# Nanobody substitutions at the surface of sulfiredoxin

The target is the chloroplastic/mitochondrial sulfiredoxin of *Arabidopsis thaliana*.

Target sequence: NGSPPVIGGSSGGVGPMIVELPLEKIRRPLMRTRSNDQNKVKELMDSIRQIGLQVPIDVIEVDGTYYGFSGCHRYEAHQKLGLPTIRCKIRKGTKETLRHHLR

Starting nanobody, numbered sequentially along the chain: EVQLVESGGGLVQPGGSLTLSCAASGSISSLVSVAWYRQAPGKKRELVAEIYRTGYIYYMDSVKGRFTISRDNAKNSVYLQMNSLRAEDTAVYYCAATVLIGLTGLRLHWGQGTLVTVSS

The predicted pose of the binder on its target:
């Protein structure tokens, strides 16, 4: 884990960037269908309370916008806890990357 | 820090009702949730019900339909209405508050507990 870089951009380092992002800055295009297991969400809320989020959610940055296609249980757990930010593993993507995830 | 004062415990017959109160004071602006836990003699402490600032409410399975957790924001108080009480509900009930520390940390604060005895 290197120094935290500026949010919204690629740092000069290599590999994915791990940072805390505000929940509202993460677009979640596939959230229209609610499929989260509420027991799993509750278990995650308890775990986050005790030891924090251990596995960051995956986020793709495209043209300065952050998109999350996975990590729905972890995201919902943060929403229910009222936490303002969530640990994210950010990588740069392209519009082609987005098309892949949206189909 | 956050300070929690429980009240409302006592002796009650099976099938009876009690209301527990938890008044929060001190540094309450970062309060995330208030929960009721209970611990019976010889048993591990267990989460009974919890109400989050966001409005989310949790109940353990064995109390659903019998217990109701609620909040009065004006009094900074949380209540547990316990109906249809059973001998197995006998325990010391603890109020606990979860507080946000900074942007990512959570800390749990405990009250001193109030005894509920369900006995004929």
């Amino acid at each position: 884990n290197g120094s935290p870089p500026v949010i919204g951009g690629s740092s000069g380092g290599v590999g994915p960037m791990i940072v805390e992002l505000p929940l509202e800055k993460i677009r979640r295009p596939l959230m229209r269908t609610r499929s989260n297991d509420q027991n799993k969400v509750k278990e995650l809320m308890d775990s986050i309370r005790q030891i924090g989020l251990q596995v960051p959610i995956d986020v793709i940055e495209v043209d300065g916008t952050y998109y999350g296609f996975s990590g729905c249980h972890r995201y919902e757990a943060h929403q229910k806890l009222g936490l303002p930010t969530i640990r994210c593993k950010i990588r740069k993507g392209t519009k082609e990357t987005l098309r892949h995830h949206l189909r | 820090e956050v300070q929690l004062v429980e009240s409302g415990g006592g002796l009650v017959q099976p099938g009876g009702s009690l209301t527990l109160s938890c008044a929060a004071s001190g540094s309450i602006s970062s309060l995330v949730s208030v929960a009721w836990y209970r611990q019976a003699p010889g048993k591990k402490r267990e989460l009974v019900a919890e109400i989050y600032r966001t409005g989310y409410i949790y109940y353990m399975d064995s109390v659903k339909g019998r217990f109701t957790i609620s909040r009065d924001n004006a009094k900074n108080s949380v209540y547990l209405q316990m109906n249809s009480l059973r001998a197995e509900d006998t325990a010391v009930y603890y109020c606990a508050a979860t507080v946000l520390i900074g942007l990512t940390g959570l800390r749990l604060h405990w009250g001193q507990g109030t005894l509920v005895t369900v006995s004929s």

Every structure and binding effect described here is a computational prediction, not a measurement.

## Around target Arg49

The first mutant combines Thr98Ser, Leu103Ala and Leu106Ile, and its predicted binding is far worse than that of the start. In the starting binder's CDR3, Thr98 hydrogen-bonds to and rests against target Arg49, Leu106 lies against target Arg49, Leu81 and Leu83, and Leu103 grazes target Pro84 and Thr85. Trimming or rebranching these side chains may loosen the fit, but the mutant has no reliable modelled pose to confirm this.

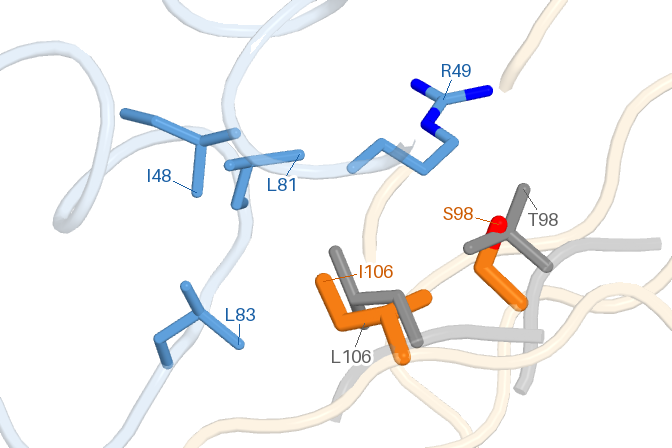
Leu106Ile and Thr98Ser are shown with target Ile48, Arg49, Leu81 and Leu83, with old side chains gray, new ones orange and target residues blue. These views use one predicted model apiece and draw its polar contacts as dashes; the text follows the consensus of the predictions, so the two can differ.

Here is what Tyr52Phe, Thr98Ser and Leu100Arg do to the binder: they sharply lower its predicted affinity. Tyr52 in CDR2 contacts target Met45 and Leu81 and hydrogen-bonds to target Arg49, while Leu100 covers target Pro84. Phenylalanine lacks the hydroxyl, and arginine brings charge to a nonpolar contact. With the mutant's placement uncertain, no single substitution can be blamed.

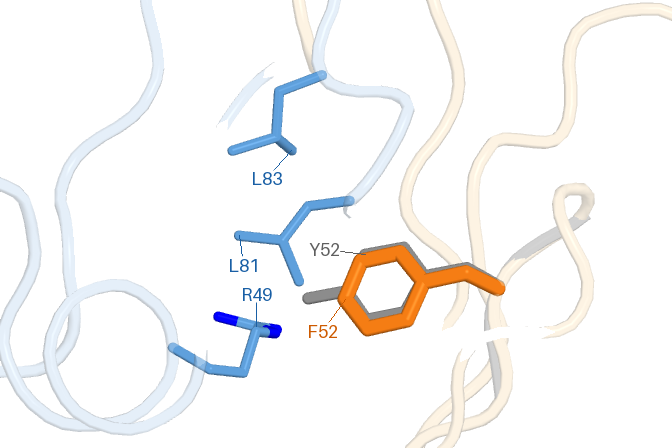
Tyr52Phe is shown with target Arg49, Leu81 and Leu83, with the old binder laid onto the new pose.

Through Ser33Glu, Thr54Leu and Leu103Arg, the binder's computed affinity falls steeply. Ser33 in CDR1 only brushes target Arg49, whereas Thr54 in CDR2 hydrogen-bonds to the backbone of target Lys80. A leucine side chain cannot make that bond, and all three replacements add bulk. Either could matter, though the new contacts are unresolved.

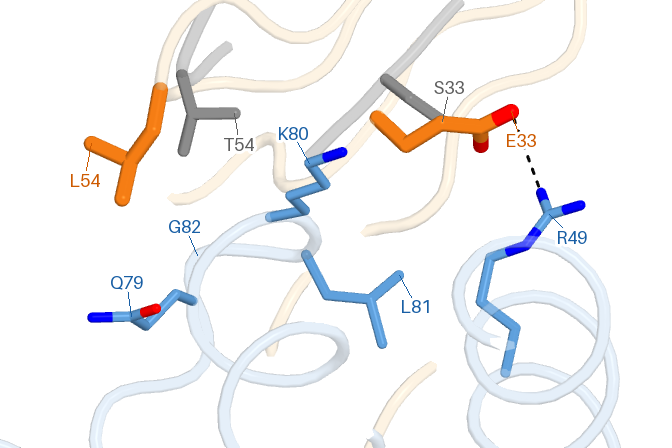
Thr54Leu and Ser33Glu are shown with target Arg49, Gln79, Lys80, Leu81 and Gly82.

## CDR3 and the neighbouring loops

The Ser33Gly, Tyr58Ile and Thr104Ser mutant is expected to stay about level with the best design so far, which is still the start. Gly33 makes no lasting contact, Ile58 leans on target Lys42 as the tyrosine does, and Ser104 trades packing against target Glu20 for a hydrogen bond. Target Arg49 loses its hydrogen bond with binder Tyr52 but gains one with framework Tyr37. These exchanges appear to balance, and the substitutions are not kept.

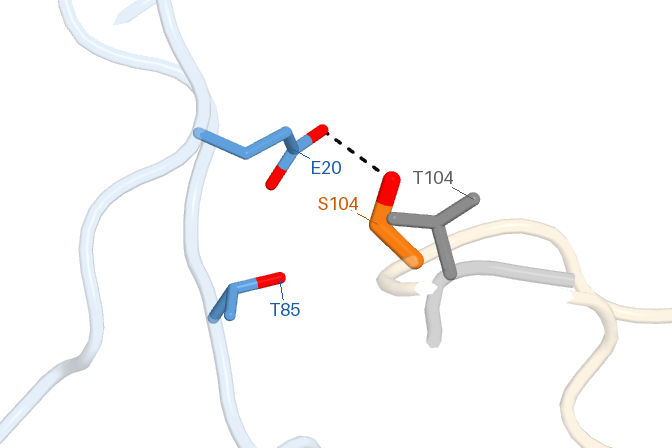
Thr104Ser is shown with target Glu20 and Thr85.

Against the start, Tyr52Leu with Thr98Glu and Leu108Gln is predicted to bind far worse. All three original residues meet target Arg49, Leu108 only lightly. Glutamate might seem a natural partner for arginine, but no dependable pose emerges. Losing the aromatic ring or adding an acid near binder Glu50, which already pairs with that arginine, may be costly.

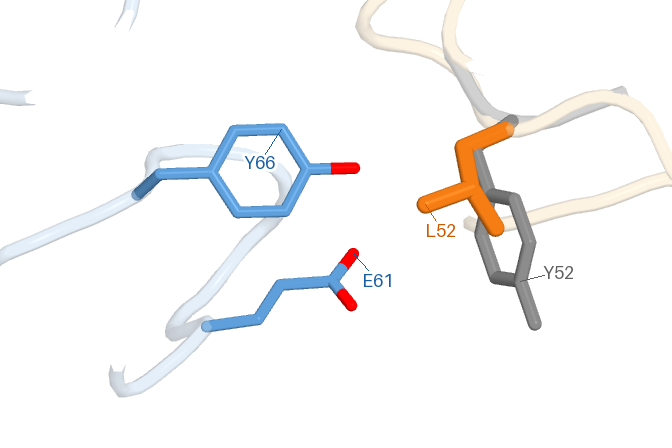
Tyr52Leu is shown with target Glu61 and Tyr66, with the old binder laid onto the new pose.

Here is what Thr104Ser does alone: it leaves predicted affinity about the same. Serine again hydrogen-bonds to target Glu20 in place of threonine's packing. The backbone of binder Leu103 gains a hydrogen bond to target Thr85, while binder Tyr52 loses its bond to target Arg49. New bonds need not bring a net gain, and the start is retained.

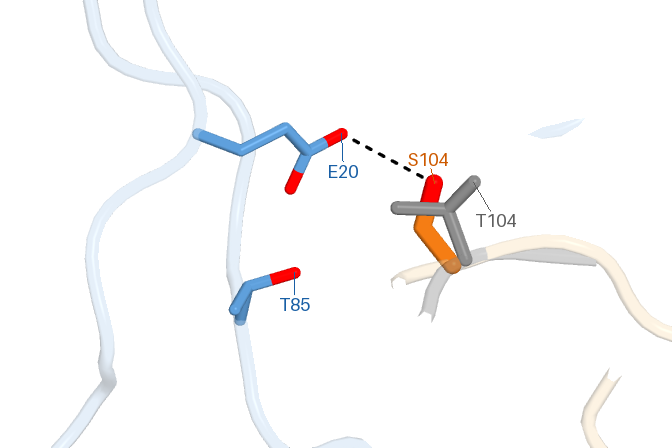
Thr104Ser is shown beside target Glu20 and Thr85.

With Thr104Gly, Leu106Ile and Leu108Ile, modelled affinity drops sharply. Glycine removes the side chain that meets target Glu20, and the isoleucines move branch points next to the backbone at positions facing target Arg49. No trustworthy pose results. Leu106Ile has now appeared in two large losses, although never alone.

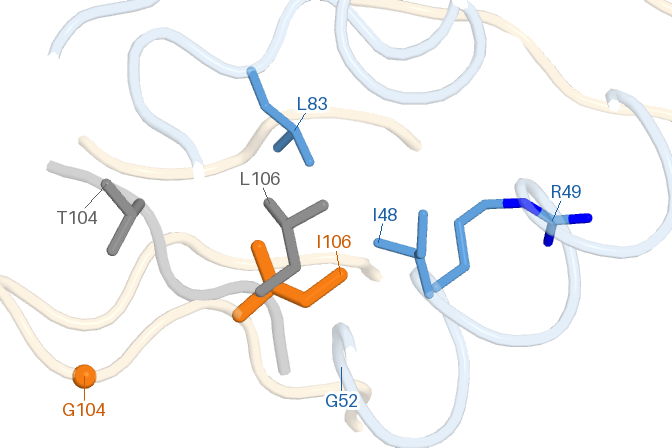
Leu106Ile and Thr104Gly are shown with target Ile48, Arg49, Gly52 and Leu83, with the old binder laid onto the new pose.

## Along the target's helices

The Tyr58Glu mutant's affinity is expected to sink below that of the start. Tyr58 in CDR2 lies against target Lys42, so a salt bridge looks plausible, yet the mutant cannot be placed with confidence. Since isoleucine is tolerated here in a combined mutant, the position may favor nonpolar packing along the lysine over an opposite charge.

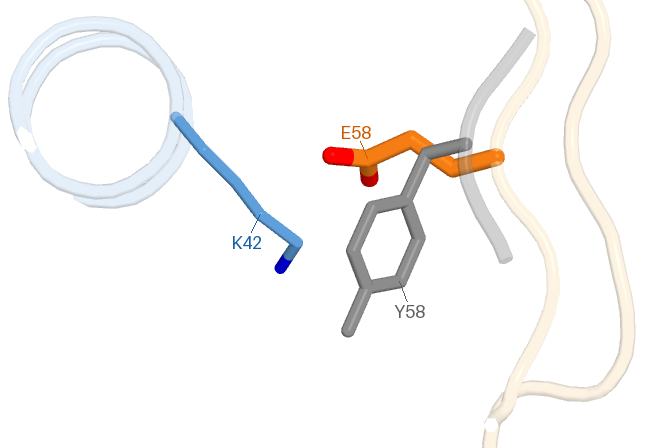
Tyr58Glu is shown with target Lys42.

Compared with the start, Thr54Glu, Leu103Thr and Leu106Met give far worse predicted binding. Glutamate removes the hydroxyl that bonds to the backbone of target Lys80, threonine alters a light contact with target Pro84 and Thr85, and methionine is a more flexible partner for target Leu81 and Leu83. The pose is uncertain, and the effects cannot be separated.

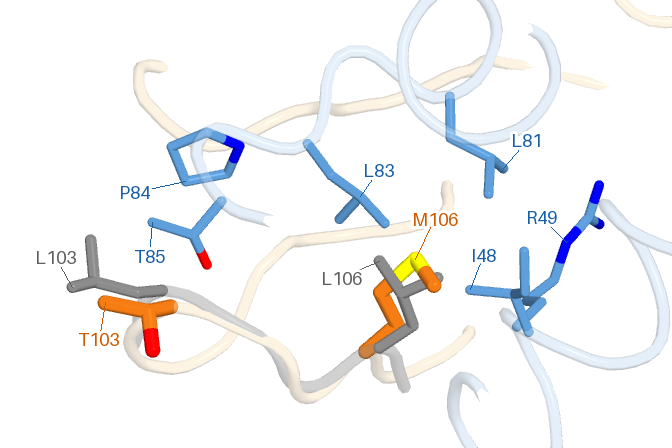
Leu106Met and Leu103Thr are shown with target Ile48, Arg49, Leu81, Leu83, Pro84 and Thr85.

Here is the effect of Thr54Gly alone: it greatly lowers computed affinity. Glycine has no side chain to reach the backbone of target Lys80, and it may also make CDR2 more mobile. Although the new pose is unreliable, this isolated substitution suggests that Thr54 is an anchor.

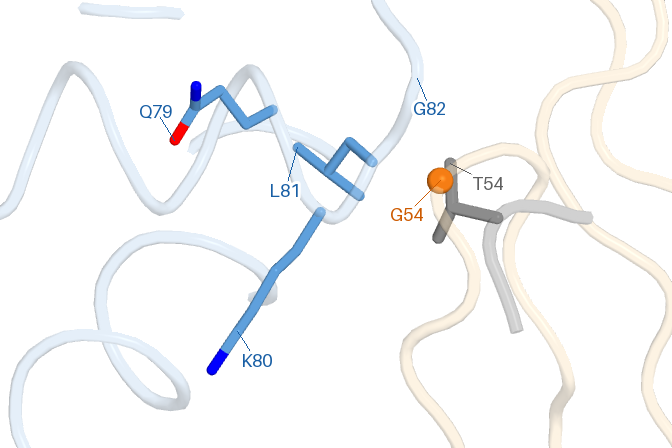
Thr54Gly is shown with target Gln79, Lys80, Leu81 and Gly82.

When the binder is modified by Val32Trp, its predicted affinity falls far below the start's. Val32 in CDR1 fits against target Leu81, whereas the tryptophan mutant finds no convincing placement. The large ring is probably too bulky for this spot, despite being hydrophobic.

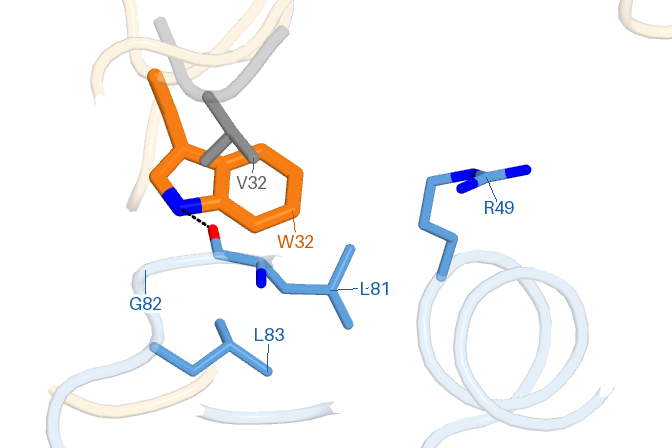
Val32Trp is shown with target Arg49, Leu81, Gly82 and Leu83.

## From target Thr85 to Arg49

The Gly102Thr, Leu103Asn and Gly105Arg mutant is expected to rise above the start in affinity, and it becomes the best design so far. Where leucine only grazes target Pro84 and Thr85, Asn103 settles against both and hydrogen-bonds to Thr85 through its own backbone. Arg105 reaches target Gly52 from a position that had no lasting contact, and binder Thr104 gains a hydrogen bond to target Glu20. Position 102 still has no steady partner. Replacing the glycines may stabilize CDR3, but the credit belongs to the group.

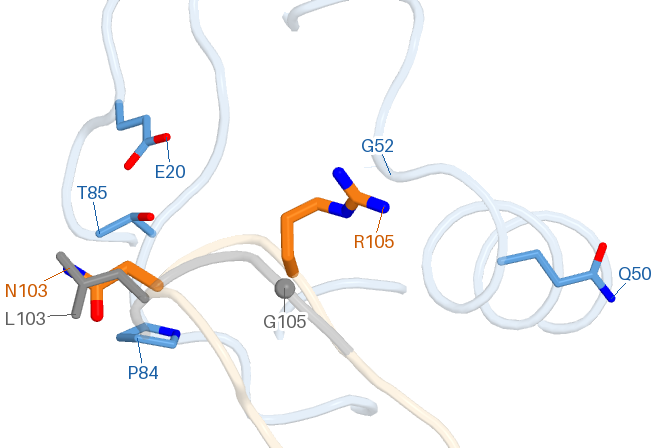
Leu103Asn and Gly105Arg are shown with target Glu20, Gln50, Gly52, Pro84 and Thr85.

Against this new reference, Leu108Gln is predicted to bind better and is carried forward. Both side chains rest against target Arg49, and binder Tyr52 loses its hydrogen bond to that residue, so the contacts do not explain the gain. The earlier loss involving Leu108Gln may reflect its companion substitutions or the different background.

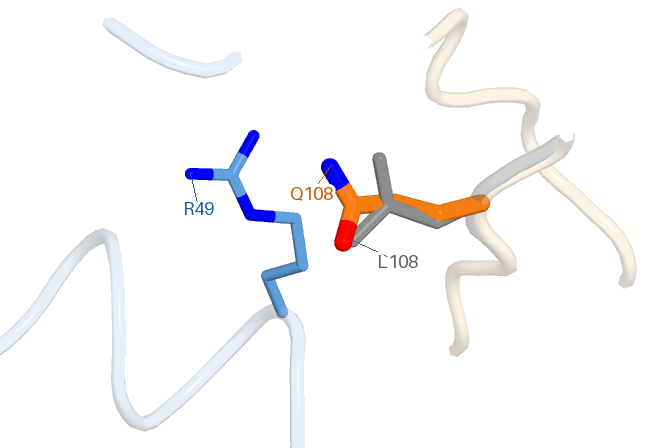
Leu108Gln is shown with target Arg49.

Here is what Thr104Ser does in the remodelled loop: it slightly lowers predicted affinity and is not kept. Serine retains the hydrogen bond to target Glu20 and bonds to target Thr85, but gives up threonine's packing on both. Binder Asn103 loses its backbone bond to target Thr85 and its contact with target Pro84. Binder Arg105 pairs with target Glu20 but approaches the like charge of target Arg87. The losses seem narrowly to outweigh the gains.

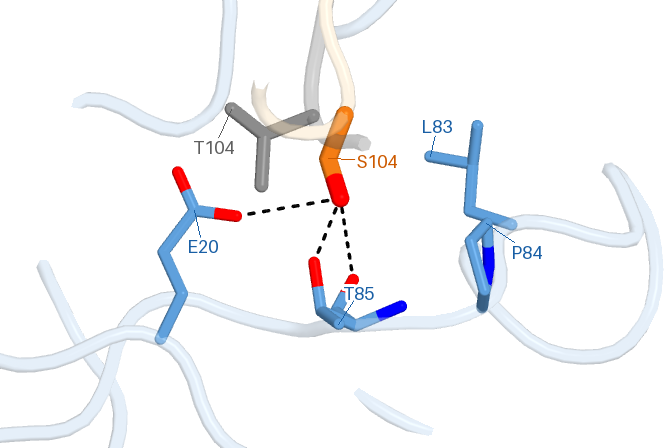
Thr104Ser is shown with target Glu20, Leu83, Pro84 and Thr85.

Through Val32Ile, Thr54Tyr and Arg105Gln, computed affinity falls far below the best design so far. In that design, Val32 brushes target Leu81, Thr54 holds target Lys80, and Arg105 lies along target Ile51 and Gly52. The mutant's contacts are uncertain, but the result matches every other mutant that replaces Thr54.

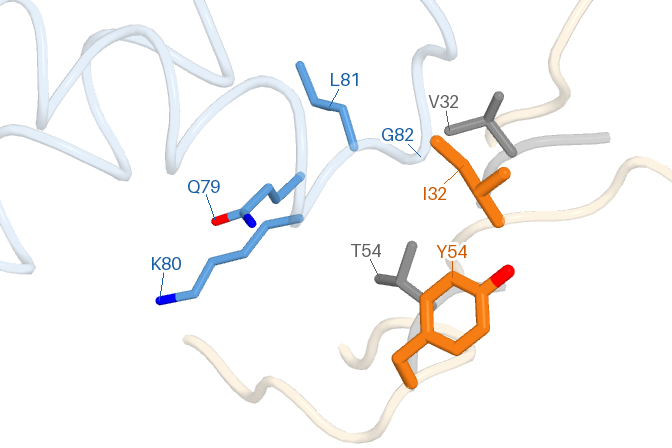
Thr54Tyr and Val32Ile are shown with target Gln79, Lys80, Leu81 and Gly82.

The Ser33Gly, Thr98Tyr and Thr104Ser mutant's affinity is expected to climb far above the best design so far, and all three substitutions are kept. Gly33 gives up a faint contact with target Arg49, while Tyr98 lies against that arginine without threonine's hydrogen bond, and binder Tyr52 regains its own bond to it. Ser104 still bonds to target Glu20. Binder Asn103 gains a backbone-to-backbone hydrogen bond with target Thr85, which may seat CDR3 better against the target strand.

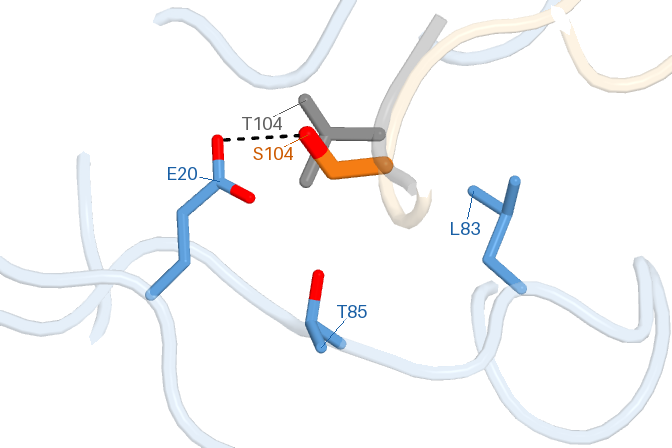
Thr104Ser is shown with target Glu20, Leu83 and Thr85.

Set against that design, the reversal Tyr98Thr is about equivalent in predicted binding, so Tyr98 stays. Threonine also contacts target Arg49, and binder Gln108 takes over from Tyr52 in hydrogen-bonding to it. The ring therefore seems unnecessary for the preceding gain. Since Thr104Ser alone is slightly unfavorable in this loop, Ser33Gly is a likely contributor, though it brings no net gain in the earlier combination with Tyr58Ile and Thr104Ser.

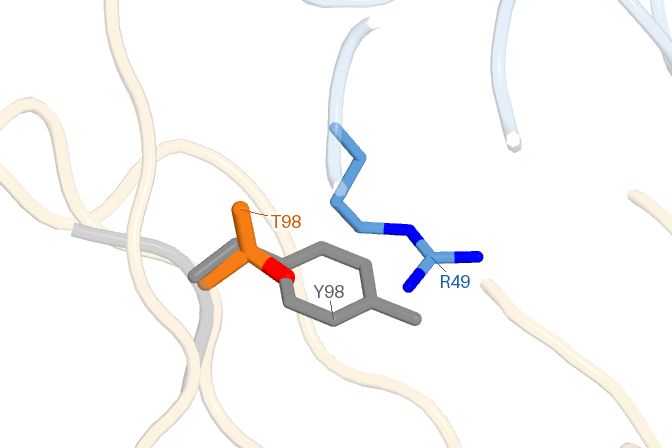
Tyr98Thr is shown with target Arg49.

## The whole interface

The best design overall carries Ser33Gly, Thr98Tyr, Gly102Thr, Leu103Asn, Thr104Ser, Gly105Arg and Leu108Gln. It is predicted to bind far better than the start, with a confidently modelled interface.

Final sequence: EVQLVESGGGLVQPGGSLTLSCAASGSISSLVGVAWYRQAPGKKRELVAEIYRTGYIYYMDSVKGRFTISRDNAKNSVYLQMNSLRAEDTAVYYCAAYVLITNSRLRQHWGQGTLVTVSS

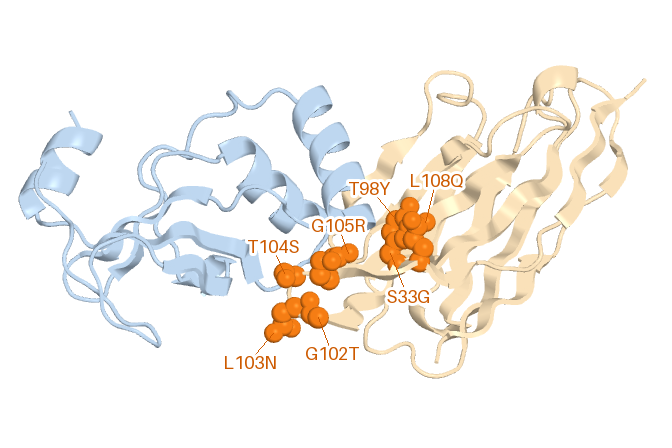
The final complex is shown with the target pale blue, the binder pale orange and the side chains that differ from the start as orange spheres.

The predictions favor a binder that surrounds target Arg49, with a salt bridge from Glu50, hydrogen bonds from Tyr37 and Tyr52, and packing from Leu106 and either tyrosine or threonine at 98. The Tyr52 bond appears dispensable, and glutamine is preferred to leucine at 108. Along the helices, they favor the small hydroxyl-bearing Thr54 at the backbone of target Lys80, the rings of Tyr52 and Tyr56 over target Met45, and a side chain at 58 that packs along target Lys42. In CDR3, they favor a loop whose backbone pairs with target Thr85, with a hydroxyl at 104 for target Glu20 and Arg105 over target Ile51 and Gly52, accompanied by glycine at 33 in CDR1.

They disfavor replacing binder Thr54, placing tryptophan at 32, and putting glutamate at 58 merely because a lysine is near. Replacing binder Leu106 also looks risky, although that evidence comes only from combined substitutions.